The target is tryptophan 2,3-dioxygenase from Cytophagales, a member of the heme enzyme family that opens the indole ring of tryptophan; the chain used here may be a single domain of it. The binder is an antibody Fv, a VH paired with a VL. Every structure and every effect on binding described below comes from a structure prediction model's own judgment of the interface, not from a laboratory measurement.

Target sequence: MRTEKQHQLTEVHLLHRIWRNELELSLQEVNFWEDLLGTLGEGLEPGATDADTWRVEIDRLHHFRRLSTRLLSDTQIVDGEVADGVLKGHVLDRDTRLDHQYLRKEMDSFHAEFRAFKTEIRQYMVAQPTF

Starting Fv, VH and then VL: VH: EVQLVESGGGLVQPGGSLRLSCAASGFTISGKFIHWVRQSPGKGLEWVARIYPKSGDTRYADSVKGRFTISADTSKNTAYLQMNSLRAEDTAIYYCSRATRDGRFPMDYWGQGTLVTVSS VL: DIQMTQSPILLSASVGDRVTITCRASQDISNYLAWYQQRTNGSPRLLIYSATKLQSGVPSRFSGSRSGTDFTLTISSLQPEDEADYYCQQLLSYPFTFGAGTKVEIK

A model of the two together, with the target as the first chain:
């Protein structure tokens, strides 16, 4: 009886730890790209076409920083509720299950979008004269 | 029934202090985010602070950082906002609210509000 | 900080009308947007979360949509009890900023 419920909670808790690690890595990757873009941006003339394309890339990078930071916070909140469910009788309650399903959808979308962005920014950097 | 009831508002001079209370019923504040949001004619709705009572983690708006302190007493199921060095621009109705558990944690339950007036 | 620009400031409509309120974020906020209703002398009430999802207990005439950084609250058939102020809020990053509000009046 409690074995199946314990497996459910263990799986949910493990997924939250995995997502936390992935989001922390994503923030480190964002820092890396910000340093490279920052150096590139020092040589650009304001208002020029290459400054406009650089601004698009930096804005998208900052979006992924904000999104990673938010999803990391959400994961910590929901994992705290998993721990509370364990203390109250080892049941994953309806609200926590719905929050977890929400996080899974967000993480799937995040992975796809961030992967596509990393491909785009690598291609952008390789195309630059000074790289 | 989920309820949040604010109290402790009143008239205070600039530089003064007040402590607001947010008494919760129908749920336990431990493991939930509790927010303070204020509303004034000049600035509309403004997020002020939040606490996660289980860990004690807090966040503040820059406009109140260093002057306001959010806290919680889980044994009384109550959150607090200590407001020091009050200014005229702090005049507002102060609401406490709870973050919902479903999707991106918006504020699903709000109290009735308590009025703080800072006037010389 | 992320600015939330809400329009119109004032909307006057008849019972049964379709009304639309817009909110534009100054930066990409994904679907991290909520809509609130506040009646005269009342507290804010959550209507829509995650930009498009209807809160439990809210009438189905309310709906939310997103196009990029533009967000829309729609009331499909305005009712007398819908006379209120409406606010959007971004929830992506601190501080969780609100729009300035839209007052909806019944003619």
């Amino acid at each position: 009886m409690r074995t199946e419920k314990q497996h459910q909670l263990t799986e949910v808790h493990l997924l939250h730890r995995i997502w936390r690690n992935e989001l922390e890595l994503s923030l480190q990757e964002v820092n890396f790209w910000e340093d490279l873009l920052g150096t590139l941006g020092e040589g650009l003339e304001p208002g020029a076409t290459d400054a406009d394309t650089w601004r698009v890339e930096i804005d998208r990078l900052h979006h992924f920083r904000r999104l990673s930071t938010r999803l990391l916070s959400d994961t910590q909140i929901v994992d705290g509720e998993v721990a509370d469910g364990v203390l109250k009788g080892h049941v994953l309650d309806r609200d926590t299950r719905l929050d977890h399903q929400y996080l899974r959808k967000e993480m799937d979308s995040f992975h796809a979008e961030f992967r596509a962005f990393k491909t785009e920014i690598r291609q952008y950097m390789v195309a630059q004269p000074t790289f | 029934e989920v309820q949040l009831v604010e109290s402790g508002g009143g008239l205070v001079q600039p530089g003064g202090s007040l402590r607001l209370s947010c008494a919760a019923s129908g749920f336990t504040i431990s493991g939930k985010f509790i927010h303070w949001v204020r509303q004034s004619p000049g600035k509309g709705l403004e997020w002020v602070a939040r606490i996660y009572p289980k860990s004690g983690d807090t966040r503040y708006a820059d406009s109140v950082k260093g002057r306001f302190t959010i806290s919680a007493d889980t044994s009384k199921n109550t959150a607090y906002l200590q407001m020091n060095s009050l200014r005229a621009e702090d005049t507002a109705i102060y609401y406490c609210s709870r973050a919902t558990r479903d999707g991106r944690f918006p504020m699903d339950y709000w109290g009735q509000g308590t009025l703080v007036t800072v006037s010389s | 900080d992320i600015q939330m620009t809400q329009s119109p400031i004032l909307l006057s409509a008849s019972v049964g009308d379709r009304v639309t309120i817009t909110c534009r974020a100054s930066q990409d906020i994904s679907n991290y947007l909520a809509w609130y209703q506040q009646r005269t002398n009342g507290s804010p009430r959550l209507l829509i979360y995650s930009a498009t999802k209807l809160q439990s207990g809210v009438p189905s005439r309310f709906s939310g949509s997103r196009s990029g950084t533009d967000f829309t609250l729609t009331i499909s058939s305005l009712q007398p009890e819908d006379e209120a102020d409406y606010y959007c809020q971004q929830l992506l990053s601190y501080p969780f900023t609100f729009g300035a509000g839209t007052k909806v009046e019944i003619k």

Residues are numbered sequentially along each chain, not by an antibody numbering scheme.

The site is almost entirely helical. It offers acidic residues (Asp74, Glu81, Asp84, Asp95, Asp99, Glu106), basic ones (Arg66, Arg70), and less polar surface at Leu67, Ile77, Val78 and Tyr102. In the starting model, VH Phe33 rests against target Ile77, VH Arg101 forms salt bridges with target Glu81 and Asp99, and VH Arg104 pairs with target Glu106. On the light chain, VL Tyr32 and VL Leu92 cover target Leu67 and Arg70, while VL Asp28 meets target His63. This Fv is the first parent, and each variant is compared with the parent of its moment.

The VH Arg101→Val, VL Leu92→Pro variant is predicted to bind the target far worse. In the parent, the CDR-H3 arginine holds its two acidic partners and the CDR-L3 leucine lies against target Arg66, Leu67 and Arg70. In the variant, neither new residue is placed with any confidence. Valine cannot form a salt bridge, which probably contributes, but the pair does not show how the harm divides. The parent is unchanged.

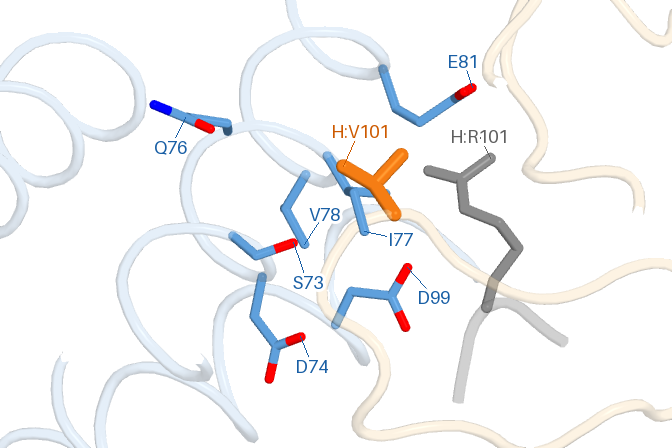
VH Arg101→Val, with the old side chain in gray, the new one in orange and target residues, including Ile77, Glu81 and Asp99, in blue. Here and below, any dashes link polar atoms that lie close in one sampled model; only those that persist from model to model count as bonds in the text.

It seems that VH Arg101→Val alone, when placed in the same parent, is unfavorable to binding, by the model's estimate. Valine does find contacts, with target Val78, Asp99 and Tyr102, but the salt bridges to target Glu81 and Asp99 are gone. The likely reason is charge: an uncharged side chain cannot replace a cation between two acids. The parent stays as it was.

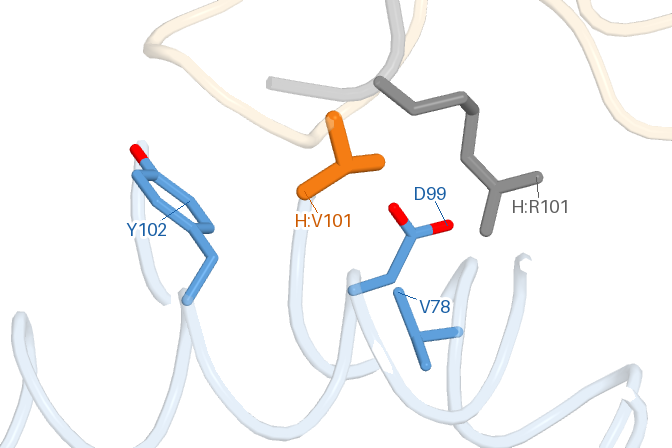
VH Arg101→Val beside target Val78, Asp99 and Tyr102.

Now, when it comes to VH Phe33→Glu together with VH Phe105→Gln, predicted binding to the target gets far worse. The parent's Phe33, in CDR-H1, sits on target Ile77, and its Phe105, in CDR-H3, sits against target Asp74. Neither replacement settles into a trustworthy position. A charged glutamate is a poor match for an isoleucine, which may be part of the trouble; the share due to glutamine at 105 is unknown. The parent carries on.

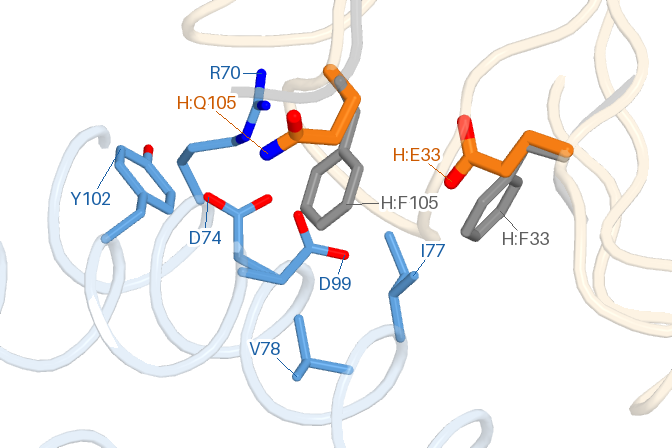
VH Phe33→Glu and VH Phe105→Gln, with target residues including Asp74 and Ile77.

The VH Lys32→Arg, VH Gly103→Lys variant is predicted to bind the target worse. Position 32, in CDR-H1, has no lasting contact with the target before or after the swap. Position 103, in CDR-H3, only grazes the target, near Asp99 and Tyr102 as glycine and near Tyr102 alone as lysine. The one clear loss is elsewhere, in the hydrogen bond from VL Tyr32 to target Tyr102, and the contacts do not say which swap disturbs it. Neither is kept.

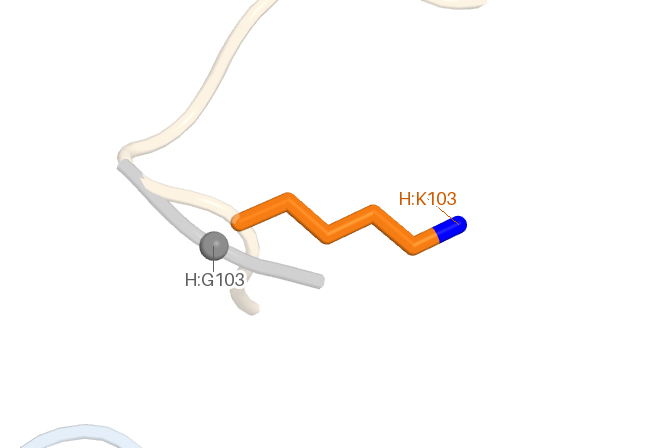
VH Gly103→Lys, with no target residue close enough to be drawn.

It seems that VH Gly31→Lys with VH Asp102→Val, when placed in the parent, is favorable to binding, as modelled. Glycine 31, in CDR-H1, merely brushes target Glu81; lysine forms a salt bridge with it. Aspartate 102, in CDR-H3, has no stable contact, whereas valine lies against target Asp74, Val78 and Asp99. Both swaps fit a site rich in acids, one adding a positive charge and the other removing a negative one, though their separate contributions are not known. Both are carried forward, and this variant becomes the parent.

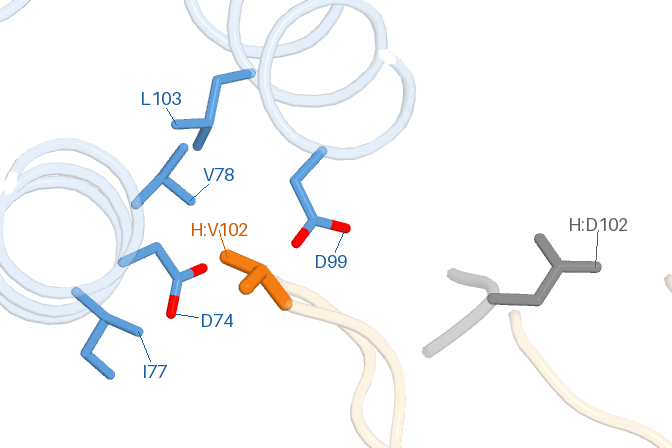
VH Asp102→Val, with target residues including Asp74, Val78 and Asp99.

Now, when it comes to VH Gly103→Met plus VL Ile29→Val, predicted binding to the target gets better. In the new parent, the backbone of Gly103 hydrogen-bonds to target Arg70 and Asp74. Methionine gives those bonds up and lies against target Tyr102 instead, while the neighboring VH Val102 loses its contact with target Val78. VL position 29, in CDR-L1, has no steady contact in either form. The likeliest gain is the apolar surface methionine offers the tyrosine, though the valine is not ruled out. Both swaps enter the parent.

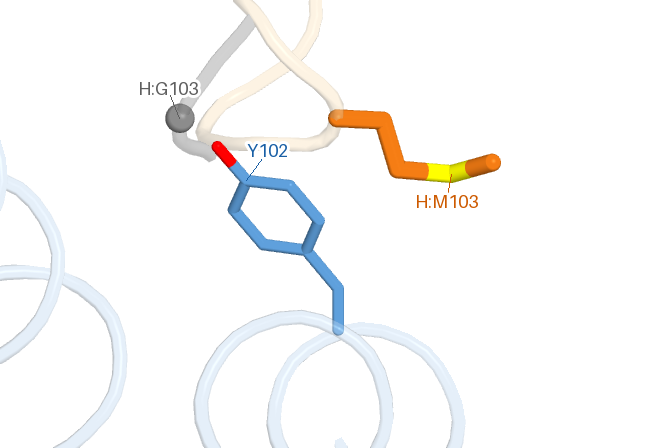
VH Gly103→Met beside target Tyr102.

The VH Arg101→Gly, VL Phe96→Ile variant is predicted to bind the target worse. The parent's Arg101 lies along target Ile77 and forms a salt bridge with target Asp99; glycine only skims Asp99. VL Phe96, in CDR-L3, has a marginal contact with target Arg70, which isoleucine loses. VH Lys32 gains a salt bridge with target Asp95, yet VH Arg104 loses its own with target Glu106. Glycine has no side chain to do arginine's work, a plausible main cause, but the pair is not separated. The parent stands.

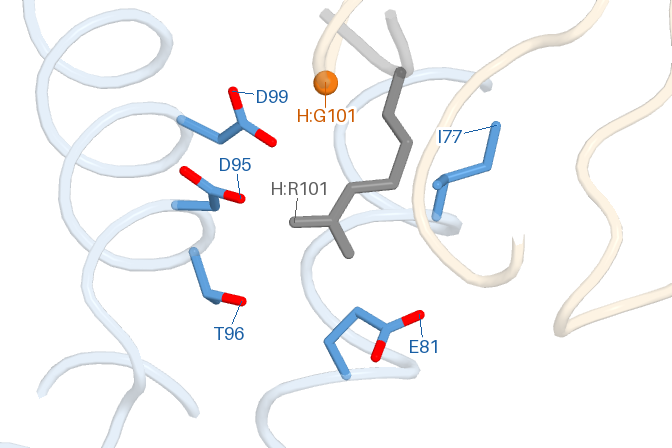
VH Arg101→Gly, with target Ile77, Glu81, Asp95, Thr96 and Asp99.

It seems that VH Arg101→Val with VH Arg104→Glu, when placed in the parent, is unfavorable to binding, again as a prediction. Valine keeps the contact with target Ile77 but not the salt bridge with target Asp99. Arginine 104 bonds to target Glu106 and covers target Tyr102, whereas glutamate scarcely reaches that tyrosine. New hydrogen bonds appear elsewhere, including one from VH Tyr52 to target Glu81, but the salt bridges of VH Lys31 and Lys54 to Glu81 disappear. Two cations are lost and an acid is added facing an acidic surface, which probably explains the drop. The parent is retained.

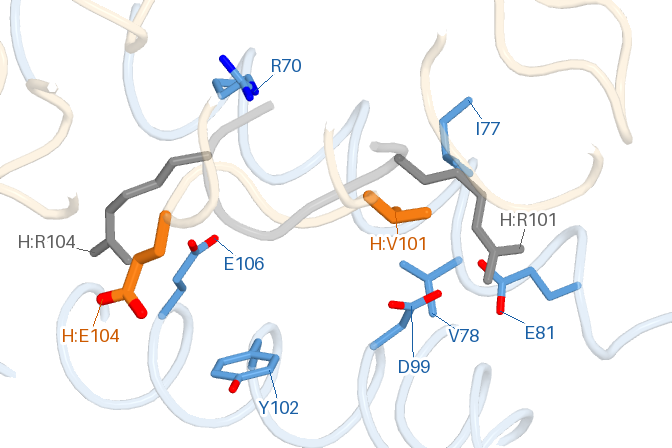
VH Arg101→Val and VH Arg104→Glu, with target residues including Ile77, Asp99, Tyr102 and Glu106.

Now, when it comes to VL Leu91→Glu plus VL Leu92→Trp, predicted binding to the target gets far worse. Both residues belong to CDR-L3. Leucine 91 reaches target Arg70 through a backbone hydrogen bond, and leucine 92 rests on target Arg66, Leu67 and Arg70. Once swapped, neither has a dependable position. Tryptophan's much greater bulk may not fit where leucine did, but the effect of glutamate cannot be told apart from it. The parent remains.

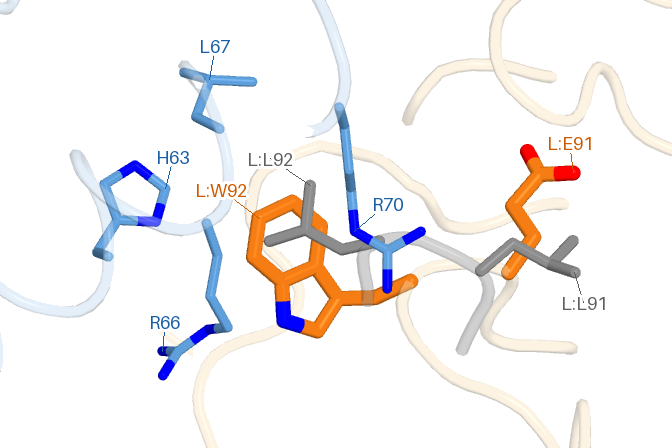
VL Leu91→Glu and VL Leu92→Trp, with target His63, Arg66, Leu67 and Arg70.

The VL Tyr32→Asn, VL Ser93→Ala variant is predicted to bind the target far worse. The parent's Tyr32, in CDR-L1, covers target Leu67 and Arg70 and hydrogen-bonds to target Tyr102 and Glu106; asparagine manages only a faint touch on Arg70. At position 93, in CDR-L3, alanine has a weaker hold on target Arg66 than serine does. Asparagine lacks the tyrosine's aromatic ring, and that is the larger visible loss, though the two swaps arrive together. Neither is adopted.

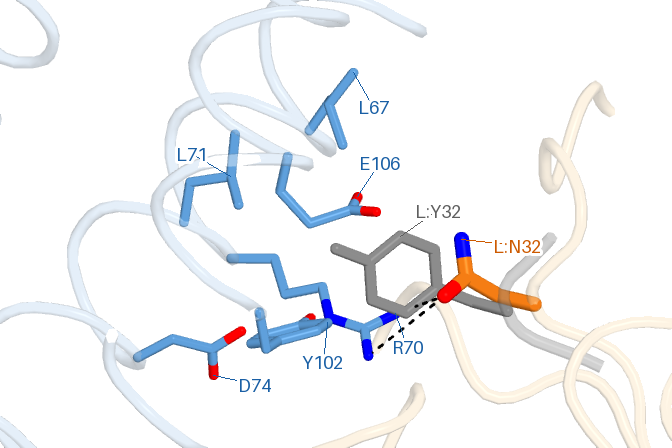
VL Tyr32→Asn, with target residues including Leu67, Arg70, Tyr102 and Glu106.

It seems that VH Phe105→Pro, when placed in the parent, is favorable to binding, according to the model. This is instructive, because phenylalanine lies against target Arg70 and Asp74 while proline has no steady contact at all. VH Arg101 gains a hydrogen bond to target Thr96, but VH Arg104 loses its salt bridge with target Glu106. The contacts therefore do not account for the improvement. Proline may favor a better loop shape, but that is only a guess. The swap is kept, and the variant becomes the parent.

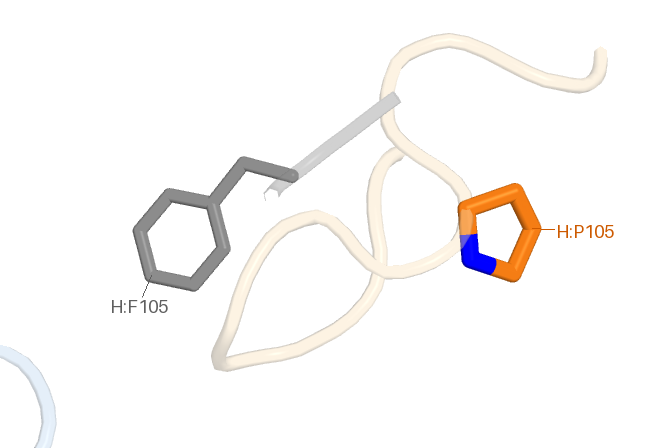
VH Phe105→Pro, with no target residue close enough to be drawn.

Now, when it comes to VH Tyr52→Gln, predicted binding to the target gets far worse. The CDR-H2 tyrosine sits on target Ile77, and glutamine hardly meets it. VH Arg101 and VH Met103 pick up new contacts, but VH Lys31 loses its salt bridge with target Glu81 and Arg101 leaves Ile77. A polar, nonaromatic side chain is probably a poor cover for isoleucine, and here the swap stands alone, so the loss is its own. The parent is unchanged.

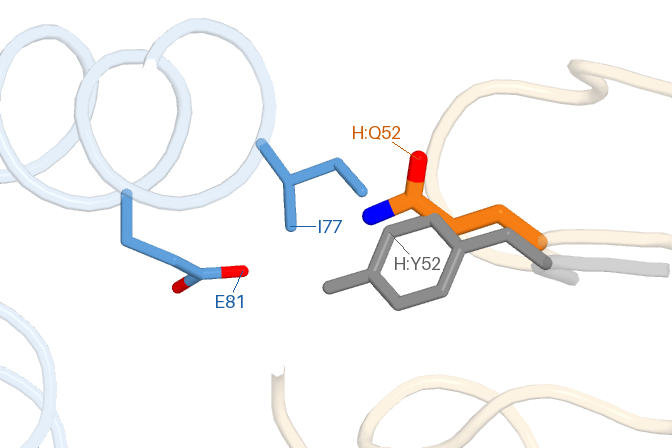
VH Tyr52→Gln, with target Ile77 and Glu81.

The VL Asp28→Met, VL Leu92→Phe variant is predicted to bind the target worse. Aspartate 28, in CDR-L1, lies against target His63 and hydrogen-bonds to it through its backbone; methionine keeps the contact, adds target Arg60, and loses the bond. Phenylalanine 92 still covers target Arg66 and Leu67 but trades Arg70 for His63. Contact is rearranged more than lost, so the cause stays uncertain. Neither swap is kept.

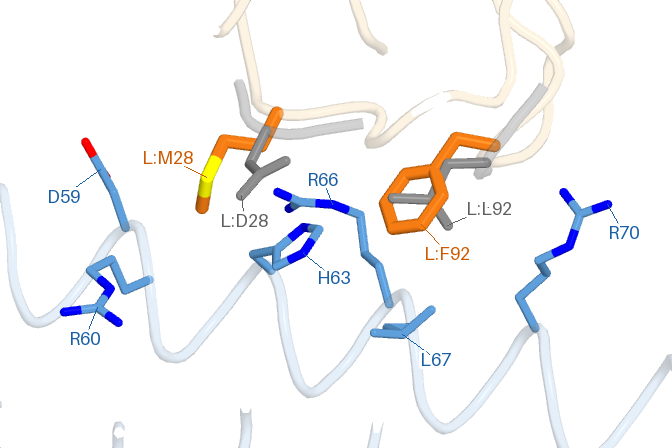
VL Asp28→Met and VL Leu92→Phe, with target residues including Arg60, His63, Arg66, Leu67 and Arg70.

It seems that VL Tyr32→Ile with VL Leu92→Tyr, when placed in the parent, is highly unfavorable to binding, as computed. The parent's Tyr32 contacts target Leu67 and Arg70 and hydrogen-bonds to target Tyr102 and Glu106, while Leu92 covers Arg66, Leu67 and Arg70. Neither new side chain is positioned reliably. Isoleucine cannot form tyrosine's hydrogen bonds, a likely part of the loss. The parent holds.

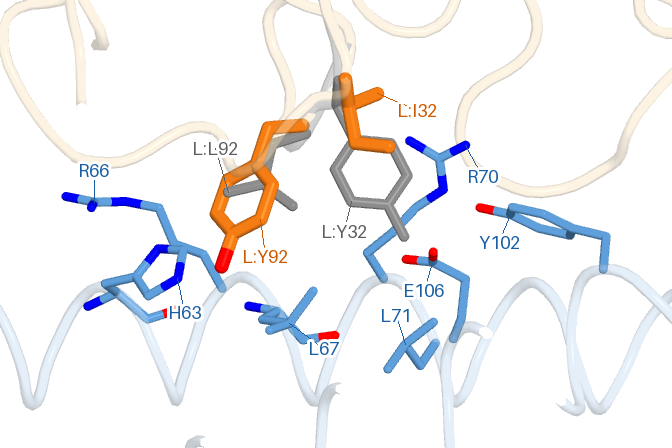
VL Tyr32→Ile and VL Leu92→Tyr, with target residues including Arg66, Leu67, Arg70, Tyr102 and Glu106.

Now, when it comes to VL Tyr32→Val alone, predicted binding to the target gets far worse. The same contacts with target Leu67, Arg70, Tyr102 and Glu106 are at stake, and valine is not placed confidently. With no second swap to share the blame, the loss belongs to position 32. Valine has neither the ring nor the hydroxyl group of tyrosine, which is the probable reason. The parent is not replaced.

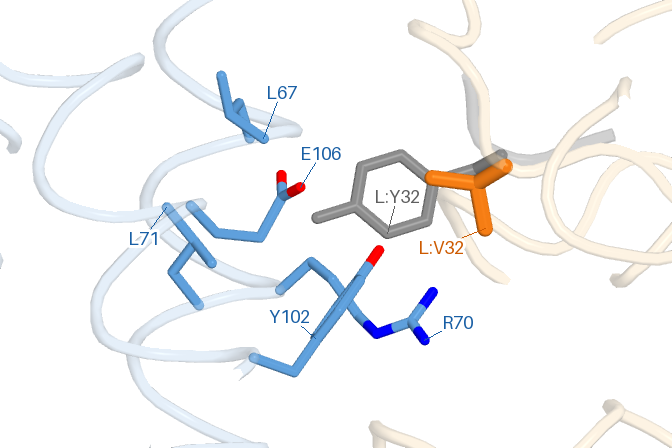
VL Tyr32→Val, with target residues including Leu67, Arg70, Tyr102 and Glu106.

The best design is therefore the parent that gained VH Phe105→Pro. It also carries VH Gly31→Lys, Asp102→Val and Gly103→Met, and VL Ile29→Val. It is predicted to bind far better than the starting Fv.

Final Fv, VH and then VL: VH: EVQLVESGGGLVQPGGSLRLSCAASGFTISKKFIHWVRQSPGKGLEWVARIYPKSGDTRYADSVKGRFTISADTSKNTAYLQMNSLRAEDTAIYYCSRATRVMRPPMDYWGQGTLVTVSS VL: DIQMTQSPILLSASVGDRVTITCRASQDVSNYLAWYQQRTNGSPRLLIYSATKLQSGVPSRFSGSRSGTDFTLTISSLQPEDEADYYCQQLLSYPFTFGAGTKVEIK

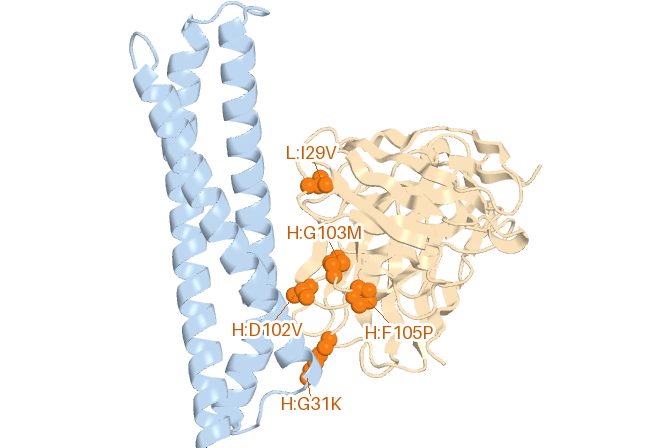
The whole final complex, with the target in pale blue, the binder in pale orange and the side chains that differ from the start as orange spheres.

What, then, does this target want from a binder? On the heavy chain, the predictions favor positive charge facing the acidic helices. Arginine at VH 101 is the best supported case: valine alone is worse, and both later pairs that remove the arginine are worse too. Lysine at VH 31 suits target Glu81, though it arrives together with Val102. Arginine at VH 104 looks useful against target Tyr102, but its only replacement, glutamate, is tested alongside the loss of Arg101.

Target Ile77 calls for aromatic cover. Tyrosine at VH 52 has clear support, while phenylalanine at VH 33 is supported only by a paired swap. At the tip of CDR-H3, apolar residues at VH 102 and 103 accompany gains, and lysine at 103 accompanies a loss, always in pairs. Proline at VH 105 is favored on its own, for reasons the contacts do not reveal.

On the light chain, tyrosine at VL 32 is the clearest requirement, since asparagine, isoleucine and valine all do far worse, the last of them alone. Leucine is the safest choice at VL 92: proline, tryptophan, phenylalanine and tyrosine all appear in losing variants, though never by themselves. Leu91, Asp28 and Ser93 are best left alone until single swaps are tried. Above all, the predictions advise against removing the Arg101 cation or the aromatic rings at VH 52 and VL 32, and they give reason for caution about placing new acids against this acidic surface.